# Side-chain swaps in a minibinder for a Bacillaceae post-transcriptional regulator

Our target is a post-transcriptional regulator from Bacillaceae, possibly a single domain of it.

Target sequence: MDKASLLKEKLEEVLQSKVDEFHLLGYAGVTKDEIWDCVTSHYKGEWPPLYRLVNDIYTLKATDLMNWLTMGAYRGSIDFGKNSLL

Starting minibinder: PSLDEIFRVIRETYEEGFGTPDEAFLEASLRLVRRLGVPPLHALRFAAVFFSSIGDSGEARPSEAAYEGAEEKMVEPYRAYLRDAARAAAANN

In silico complex, binder last:
């Protein structure tokens, strides 16, 4: 298991808590994978300290996530295998 | 527990210089759970906000203004904590 997958697994409950928060705000389609991908995309392959990663997950705003997802869809996502519509 | 109590536990742990910053972060989180009964996920959130705020200042010995800034950033997490505590009491969560 690589470092990214290990950290994601260790932070499963933190990610779920954030999903629950977004669902309460009316963003029922948000997933843990989307939150994880959005947050970690900003690191450019350099992992921050754990306290920073946890804080970045908790402080992620729904509007920032939606903008990130919209920009990904707008640019046509490079990985068609991960971004099947329907 | 009050926001001041939570902040003091985390600040004390930070000032001890316990291990690496991540080790101190985890220790602070554990102390919030053990000493104050803060639920683990909220404890992590409080400590993460504090350690991220202090690290952003870049100071080896933070000023009182830096500590006040860190505590101010904990207000929103504290409100979330109070809301969850009220729901947990009602739902026996």
């Amino acid at each position: 298991m690589d470092k990214a997958s290990l950290l994601k697994e260790k932070l499963e409950e933190v990610l779920q808590s954030k999903v629950d928060e977004f669902h309460l705000l009316g963003y029922a389609g948000v997933t843990k994978d989307e939150i994880w991908d959005c947050v970690t995309s900003h690191y450019k392959g350099e992992w921050p300290p754990l306290y920073r990663l946890v804080n970045d997950i908790y402080t992620l705003k729904a509007t920032d996530l939606m903008n990130w997802l919209t920009m990904g869809a707008y640019r046509g996502s490079i990985d068609f295998g991960k971004n099947s519509l329907l | 527990p009050s926001l001041d109590e939570i902040f003091r536990v985390i600040r004390e742990t930070y000032e001890e210089g316990f291990g690496t910053p991540d080790e101190a972060f985890l220790e602070a989180s554990l102390r919030l759970v053990r000493r104050l009964g803060v639920p683990p996920l909220h404890a992590l959130r409080f400590a993460a906000v504090f350690f991220s705020s202090i690290g952003d200042s870049g100071e080896a010995r933070p000023s009182e203004a830096a500590y006040e800034g860190a505590e101010e950033k904990m207000v929103e997490p504290y409100r979330a904590y109070l809301r969850d505590a009220a729901r947990a009491a009602a739902a026996n969560n």

Every structure here is computed, and every effect on binding is a prediction drawn from the modelled interface rather than a measurement.

## Step 1: Pro21Ala

We begin with Pro21Ala, and the design ranks about level with the starting sequence. In the binder's second helix, proline only grazes the target's Tyr51, while alanine settles against it. That closer touch brings no evident gain, so the starting sequence remains the template, our name for the best design so far.

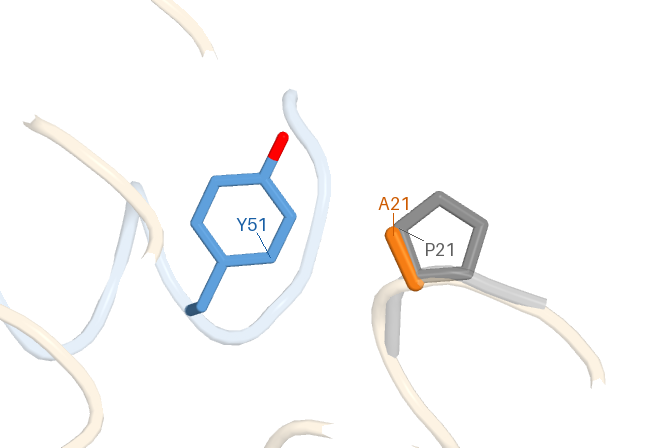
Pro21Ala beside target Tyr51, with the old side chain in gray, the new one in orange and the target in blue. Each close-up shows one of several predicted models, with close polar atoms joined by dashes; the description keeps to bonds found in a majority of the models.

## Step 2: Asp22Lys

Next door, Asp22Lys is predicted to diminish binding sharply. The aspartate rests against target Pro49 and Leu50 and hydrogen-bonds to the backbone of Leu50 and Tyr51. This is where a target helix begins, and exposed backbone NH groups at such places welcome a negative charge. Lysine is positive and cannot accept those bonds, which may be why the binder can no longer be placed reliably. We keep aspartate.

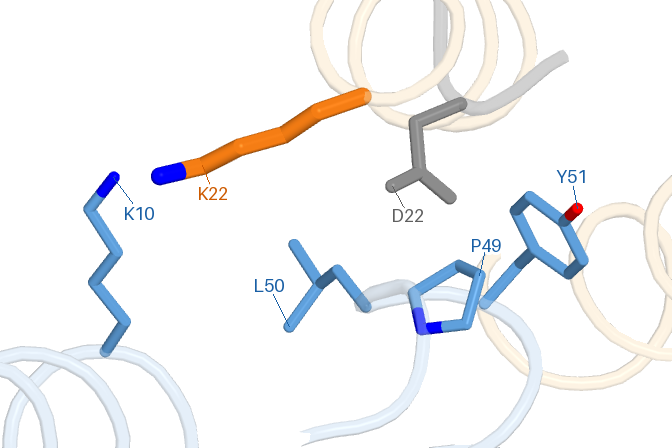
Asp22Lys with target Lys10, Pro49, Leu50 and Tyr51.

## Step 3: Asp22Glu

With Asp22Glu, the design ranks lower than the template. Glutamate keeps the charge and the bond to the target's Leu50 backbone, but loses the bond to Tyr51. It leans on that tyrosine instead, as binder Pro21 and Ala48 now do too. Charge alone is evidently not enough: one extra carbon probably puts the carboxylate out of position. Aspartate stays.

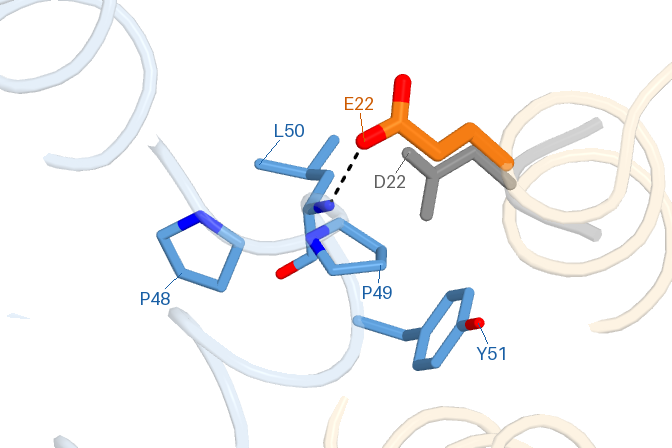
Asp22Glu with target Pro48, Pro49, Leu50 and Tyr51.

## Step 4: Ala48Glu

Now take Ala48Glu, which is expected to give a far weaker binder. Alanine, in the binder's third helix, nestles against target Val54 and Asn55. With glutamate there, no trustworthy arrangement of the complex emerges. A likely reading is that a spot suited to a methyl group has neither room nor a partner for a long, charged chain. We drop the swap.

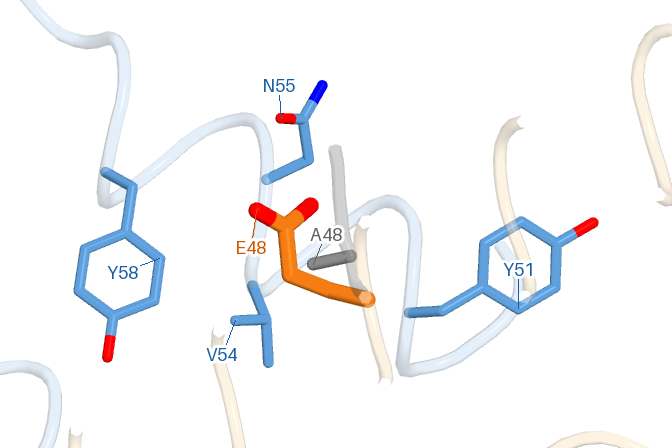
Ala48Glu with target Tyr51, Val54, Asn55 and Tyr58.

## Step 5: Asp56Glu

Asp56Glu leaves predicted binding essentially unchanged. The binder's aspartate, further along the third helix, forms a salt bridge with target Arg52, whereas glutamate finds no lasting partner on the target. Since the bridge goes at no apparent cost, it probably contributes little, as is common for ion pairs exposed to water. The template stands.

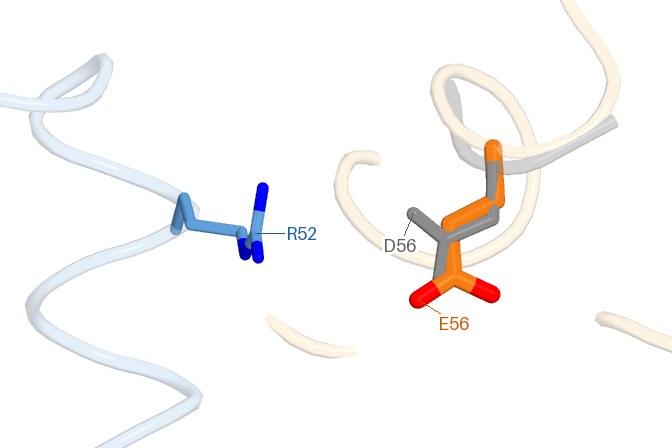
Asp56Glu beside target Arg52.

## Step 6: Phe51Val

When we make Phe51Val, the modelled interface holds steady. Both the ring and the smaller valine lie against the target's Tyr51. Around them, binder Pro21 comes into contact with that tyrosine, and binder Ser52 trades its hydrogen bond to the tyrosine's backbone for simple packing. An aromatic ring seems dispensable here, but with nothing gained, phenylalanine remains.

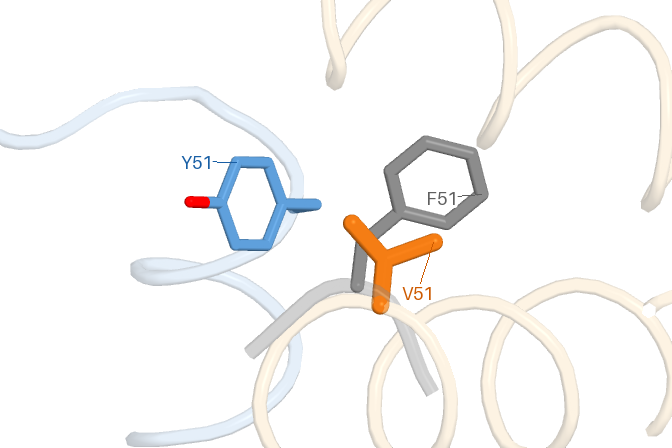
Phe51Val on the binder beside Tyr51 on the target.

## Step 7: Ser52Thr + Ala66Val

The pair Ser52Thr + Ala66Val is predicted to boost binding. Serine touches target Asn55 and hydrogen-bonds to the backbone of Tyr51; threonine keeps only the Asn55 contact. Position 66, in the binder's fourth helix, makes no consistent contact with the target as either alanine or valine. The contacts therefore don't explain the gain, and we cannot credit either swap alone. Both enter the template.

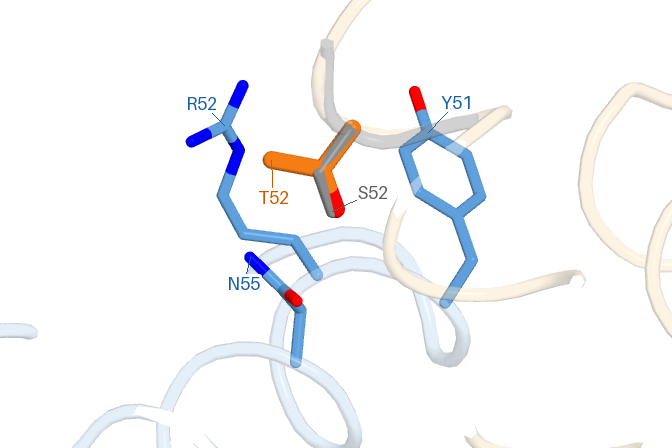
Ser52Thr with target Tyr51, Arg52 and Asn55.

## Step 8: Pro21Ala

We return to Pro21Ala on the new template, and the ranking again shows no real change. This time the proline already sits against target Tyr51, and alanine does the same. Either small, nonpolar residue appears adequate in both backgrounds, so we stay with proline.

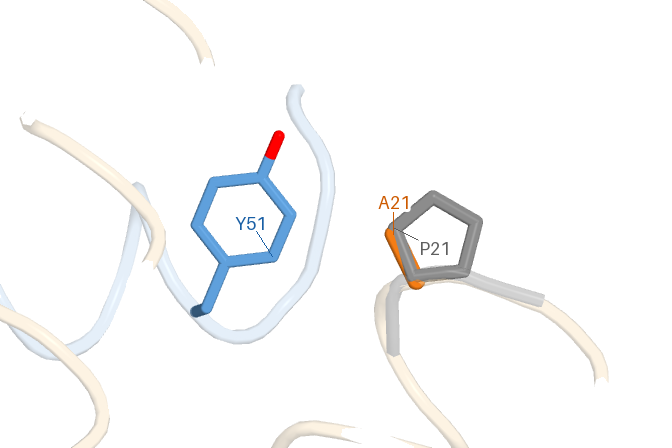
Pro21Ala beside target Tyr51.

## Step 9: Asp22Ser + Arg45Gln

Together, Asp22Ser + Arg45Gln are expected to reduce affinity. Serine preserves the hydrogen bond to the target's Leu50 backbone, but gives up the one to Tyr51 and the packing against Pro49 and Leu50. In the third helix, glutamine lies along target Tyr58 just as arginine does. The visible losses point toward position 22, in line with the earlier swaps there, although Gln45 may share the cost. Neither is kept.

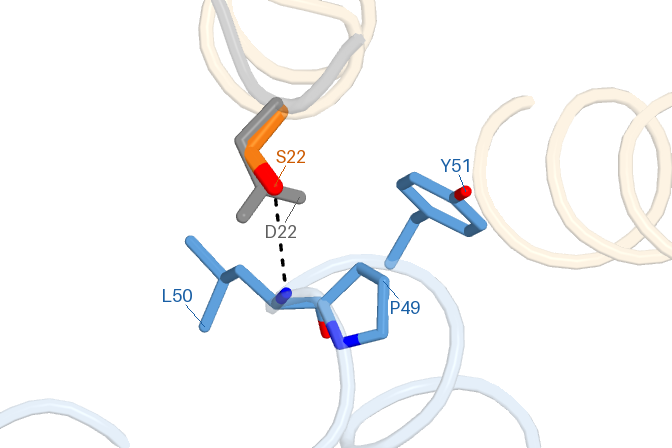
Asp22Ser with target Pro49, Leu50 and Tyr51.

## Step 10: Phe25Leu

With Phe25Leu, the modelled interface deteriorates badly. Phenylalanine reaches from the binder's second helix across a hydrophobic patch made of target Leu50, Tyr51 and Val54. Leucine is also greasy, yet the prediction no longer settles on a dependable binding position. We can infer that this patch needs the size and flat face of the ring, which we retain.

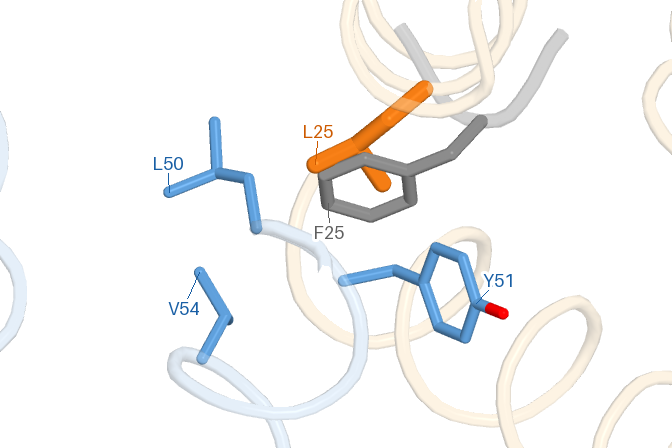
Phe25Leu with target Leu50, Tyr51 and Val54.

## Step 11: Leu41Tyr

Leu41Tyr ranks lower than the template. Near the start of the binder's third helix, leucine fits against target Glu13 and Val14, while its backbone hydrogen-bonds to Tyr58. Tyrosine loses all of this and touches Ser17 instead. The rigid ring probably cannot tuck in where the branched chain does, so leucine stays.

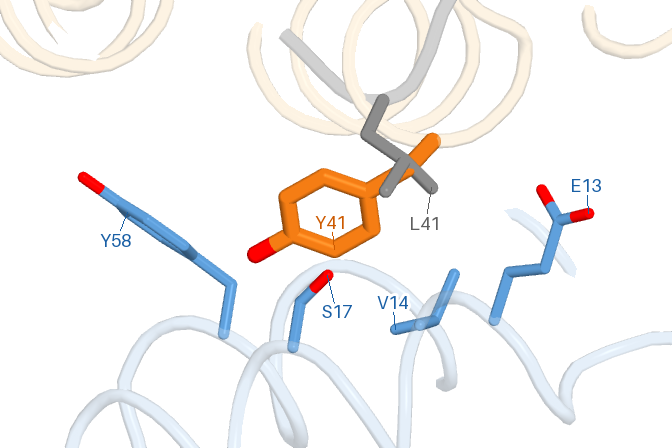
Leu41Tyr with target Glu13, Val14, Ser17 and Tyr58.

## Step 12: Thr52His

For Thr52His, the prediction is a much weaker binder. Threonine simply rests against target Asn55. Histidine keeps that contact, adds a hydrogen bond to Asn55 and also presses against the target's Arg52. So the new contacts don't account for the drop. Perhaps the ring is too bulky and disturbs how the neighboring surfaces meet. We hold on to threonine.

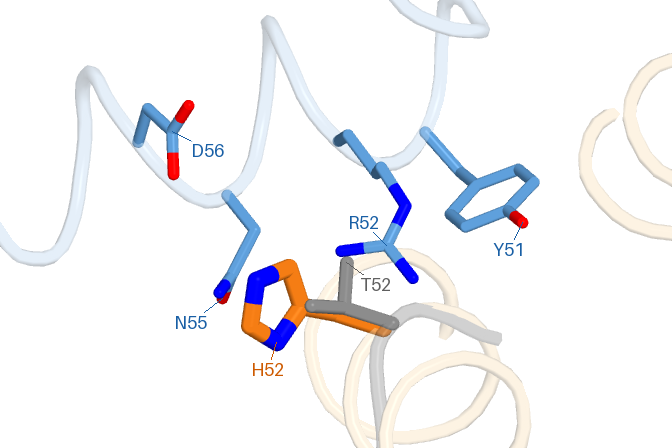
Thr52His with target Tyr51, Arg52, Asn55 and Asp56.

## Step 13: Leu44Lys

Leu44Lys is predicted to diminish binding. Both side chains, on the binder's third helix, only skim target Val14 and Val54, so the contacts offer little explanation. One possibility is that a charge is unwelcome so near those nonpolar residues; another is that leucine supports the binder's own fold. The template is unchanged.

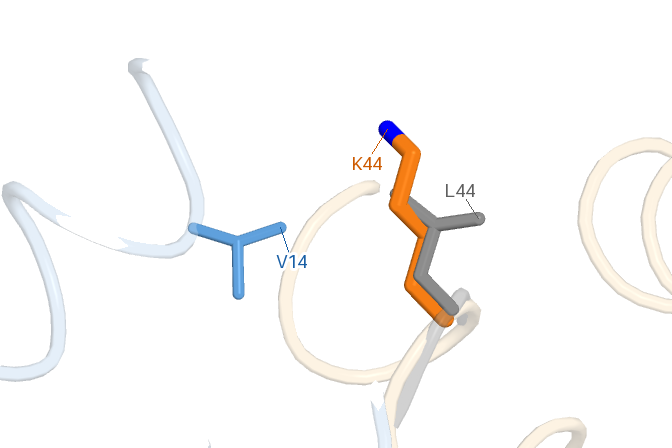
Leu44Lys near target Val14.

## Step 14: Leu41Phe + Val49Asn

When Leu41Phe + Val49Asn go in together, the modelled interface deteriorates. Phenylalanine preserves the backbone hydrogen bond to target Tyr58 but, like tyrosine before it, loses the packing against Glu13 and Val14. At binder position 49, asparagine just brushes target Asn55, as valine does. A poorly fitting ring at 41 is a plausible cause, though we cannot separate the swaps. Both are set aside.

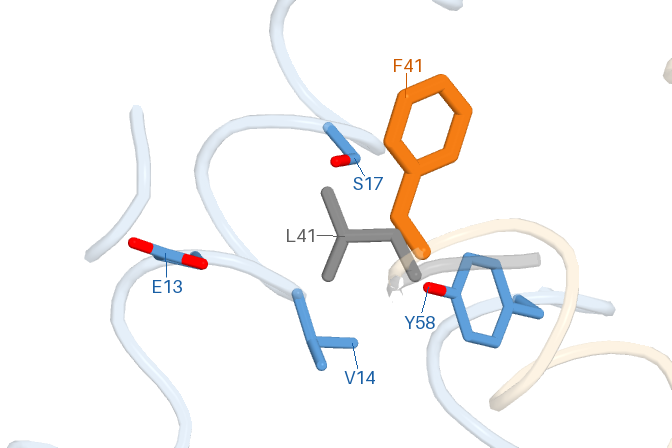
Leu41Phe with target Glu13, Val14, Ser17 and Tyr58.

## Step 15: Val49Ala

Val49Ala is expected to enhance affinity. This third-helix position has only a glancing contact with target Asn55, before and after, so no new interaction explains the gain. Alanine favors helices more than either valine or asparagine, and its small size may let the surfaces settle together. Those are inferences, but the swap comes alone and earns the credit. It joins the template.

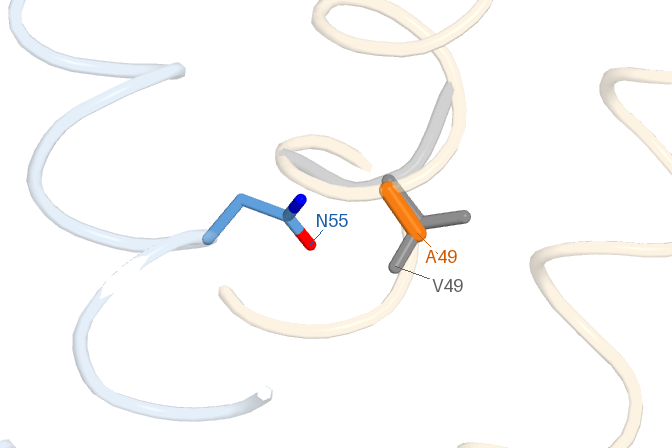
Val49Ala near target Asn55.

## Step 16: Phe25His + Arg45Gln

The combination Phe25His + Arg45Gln ranks far lower. Histidine still touches target Tyr51 but loses Leu50 and Val54. In the current template, Arg45 forms a salt bridge with target Glu21 and lies along Tyr58; glutamine holds neither. Binder Leu41 also slips away from Glu13 and Val14. A smaller, more polar ring probably covers the hydrophobic patch poorly, but with losses this widespread, either swap could matter. We take neither.

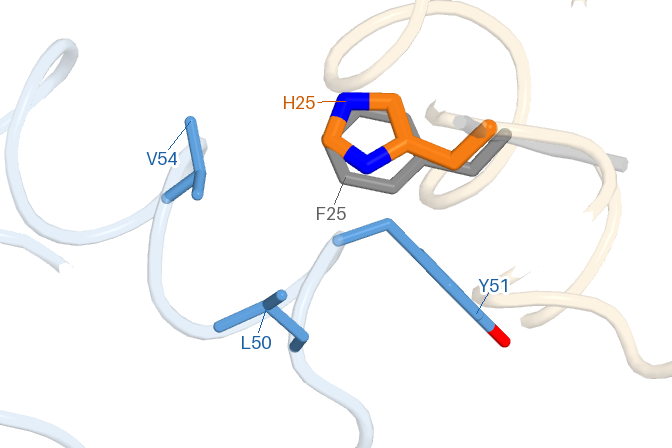
Phe25His with target Leu50, Tyr51 and Val54.

## Step 17: Pro40Arg

With Pro40Arg, the modelled interface improves. Proline, at the beginning of the binder's third helix, has no regular contact with the target. Arginine reaches across and forms a salt bridge with Glu13, the target residue that neighboring Leu41 touches. The gain most likely comes from giving that negative charge a positive partner. Arg40 becomes part of the template.

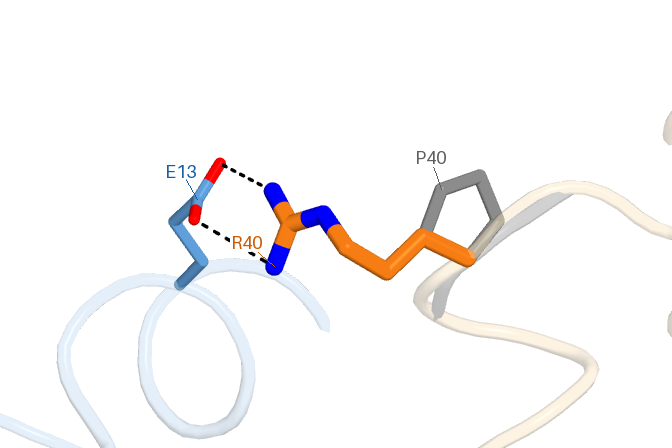
Pro40Arg beside target Glu13.

## Step 18: His42Tyr + Thr52Arg

His42Tyr + Thr52Arg is expected to make a weaker binder. Neither residue at binder position 42 engages the target consistently. At 52, arginine keeps threonine's contact with target Asn55, adds a hydrogen bond to it and forms a salt bridge with target Asp56. Binder Leu41 also picks up its backbone bond to Tyr58.

However, the new arginine crowds the target's own Arg52, bringing like charges together. Repulsion may contribute, and bulk would fit the histidine result too, though Tyr42 cannot be ruled out. The template stays as it is.

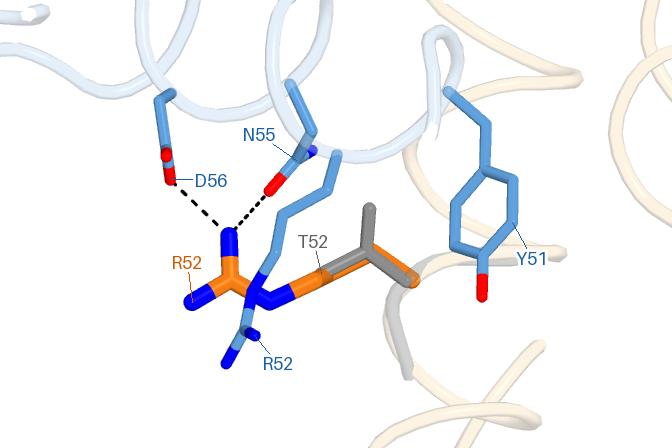
Thr52Arg on the binder with Tyr51, Arg52, Asn55 and Asp56 on the target.

## The resulting design

The best design overall carries Pro40Arg + Val49Ala + Ser52Thr + Ala66Val. It ranks far higher than the starting sequence, and its interface is predicted with confidence.

Final sequence: PSLDEIFRVIRETYEEGFGTPDEAFLEASLRLVRRLGVPRLHALRFAAAFFTSIGDSGEARPSEAVYEGAEEKMVEPYRAYLRDAARAAAANN

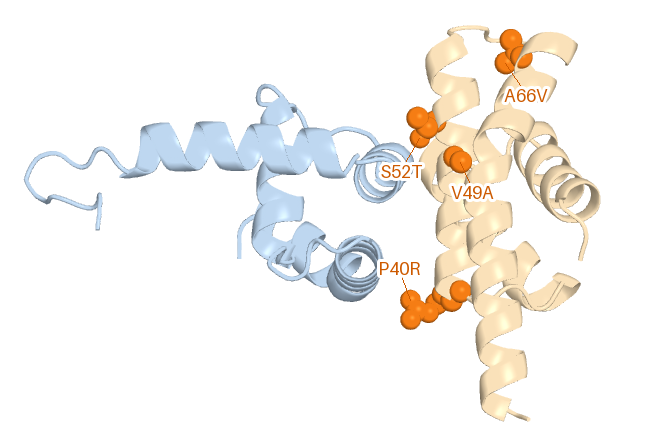
The whole final complex, with the target in pale blue, the binder in pale orange and the side chains that differ from the start as orange spheres.

## What this target wants from a binder

The predictions favor a close fit around the target helix that runs from Leu50 to Tyr58. They favor aspartate at binder position 22, bonding to the backbone where that helix begins, and phenylalanine at 25, covering Leu50, Tyr51 and Val54. Every replacement tried at these positions, alone or paired, ranks lower.

Facing target Val54 and Asn55, small side chains are preferred: alanine at 48 and 49, and threonine at 52, whose support comes from a paired swap. Toward target Glu13 and Glu21, the modelled interface favors positive charge, from Arg40 and probably Arg45, which also lies along Tyr58 but is never changed alone. Leucine suits 41 and 44. Positions 21, 51 and 56 are more forgiving, at least of the modest swaps we have seen.

The predictions argue against lysine at 22 or 44, glutamate at 48, aromatic rings at 41, a smaller side chain at 25 and bulky residues at 52. At that position, even designs that gain a hydrogen bond are predicted to bind more weakly, so make sure a side chain fits before asking it for another interaction.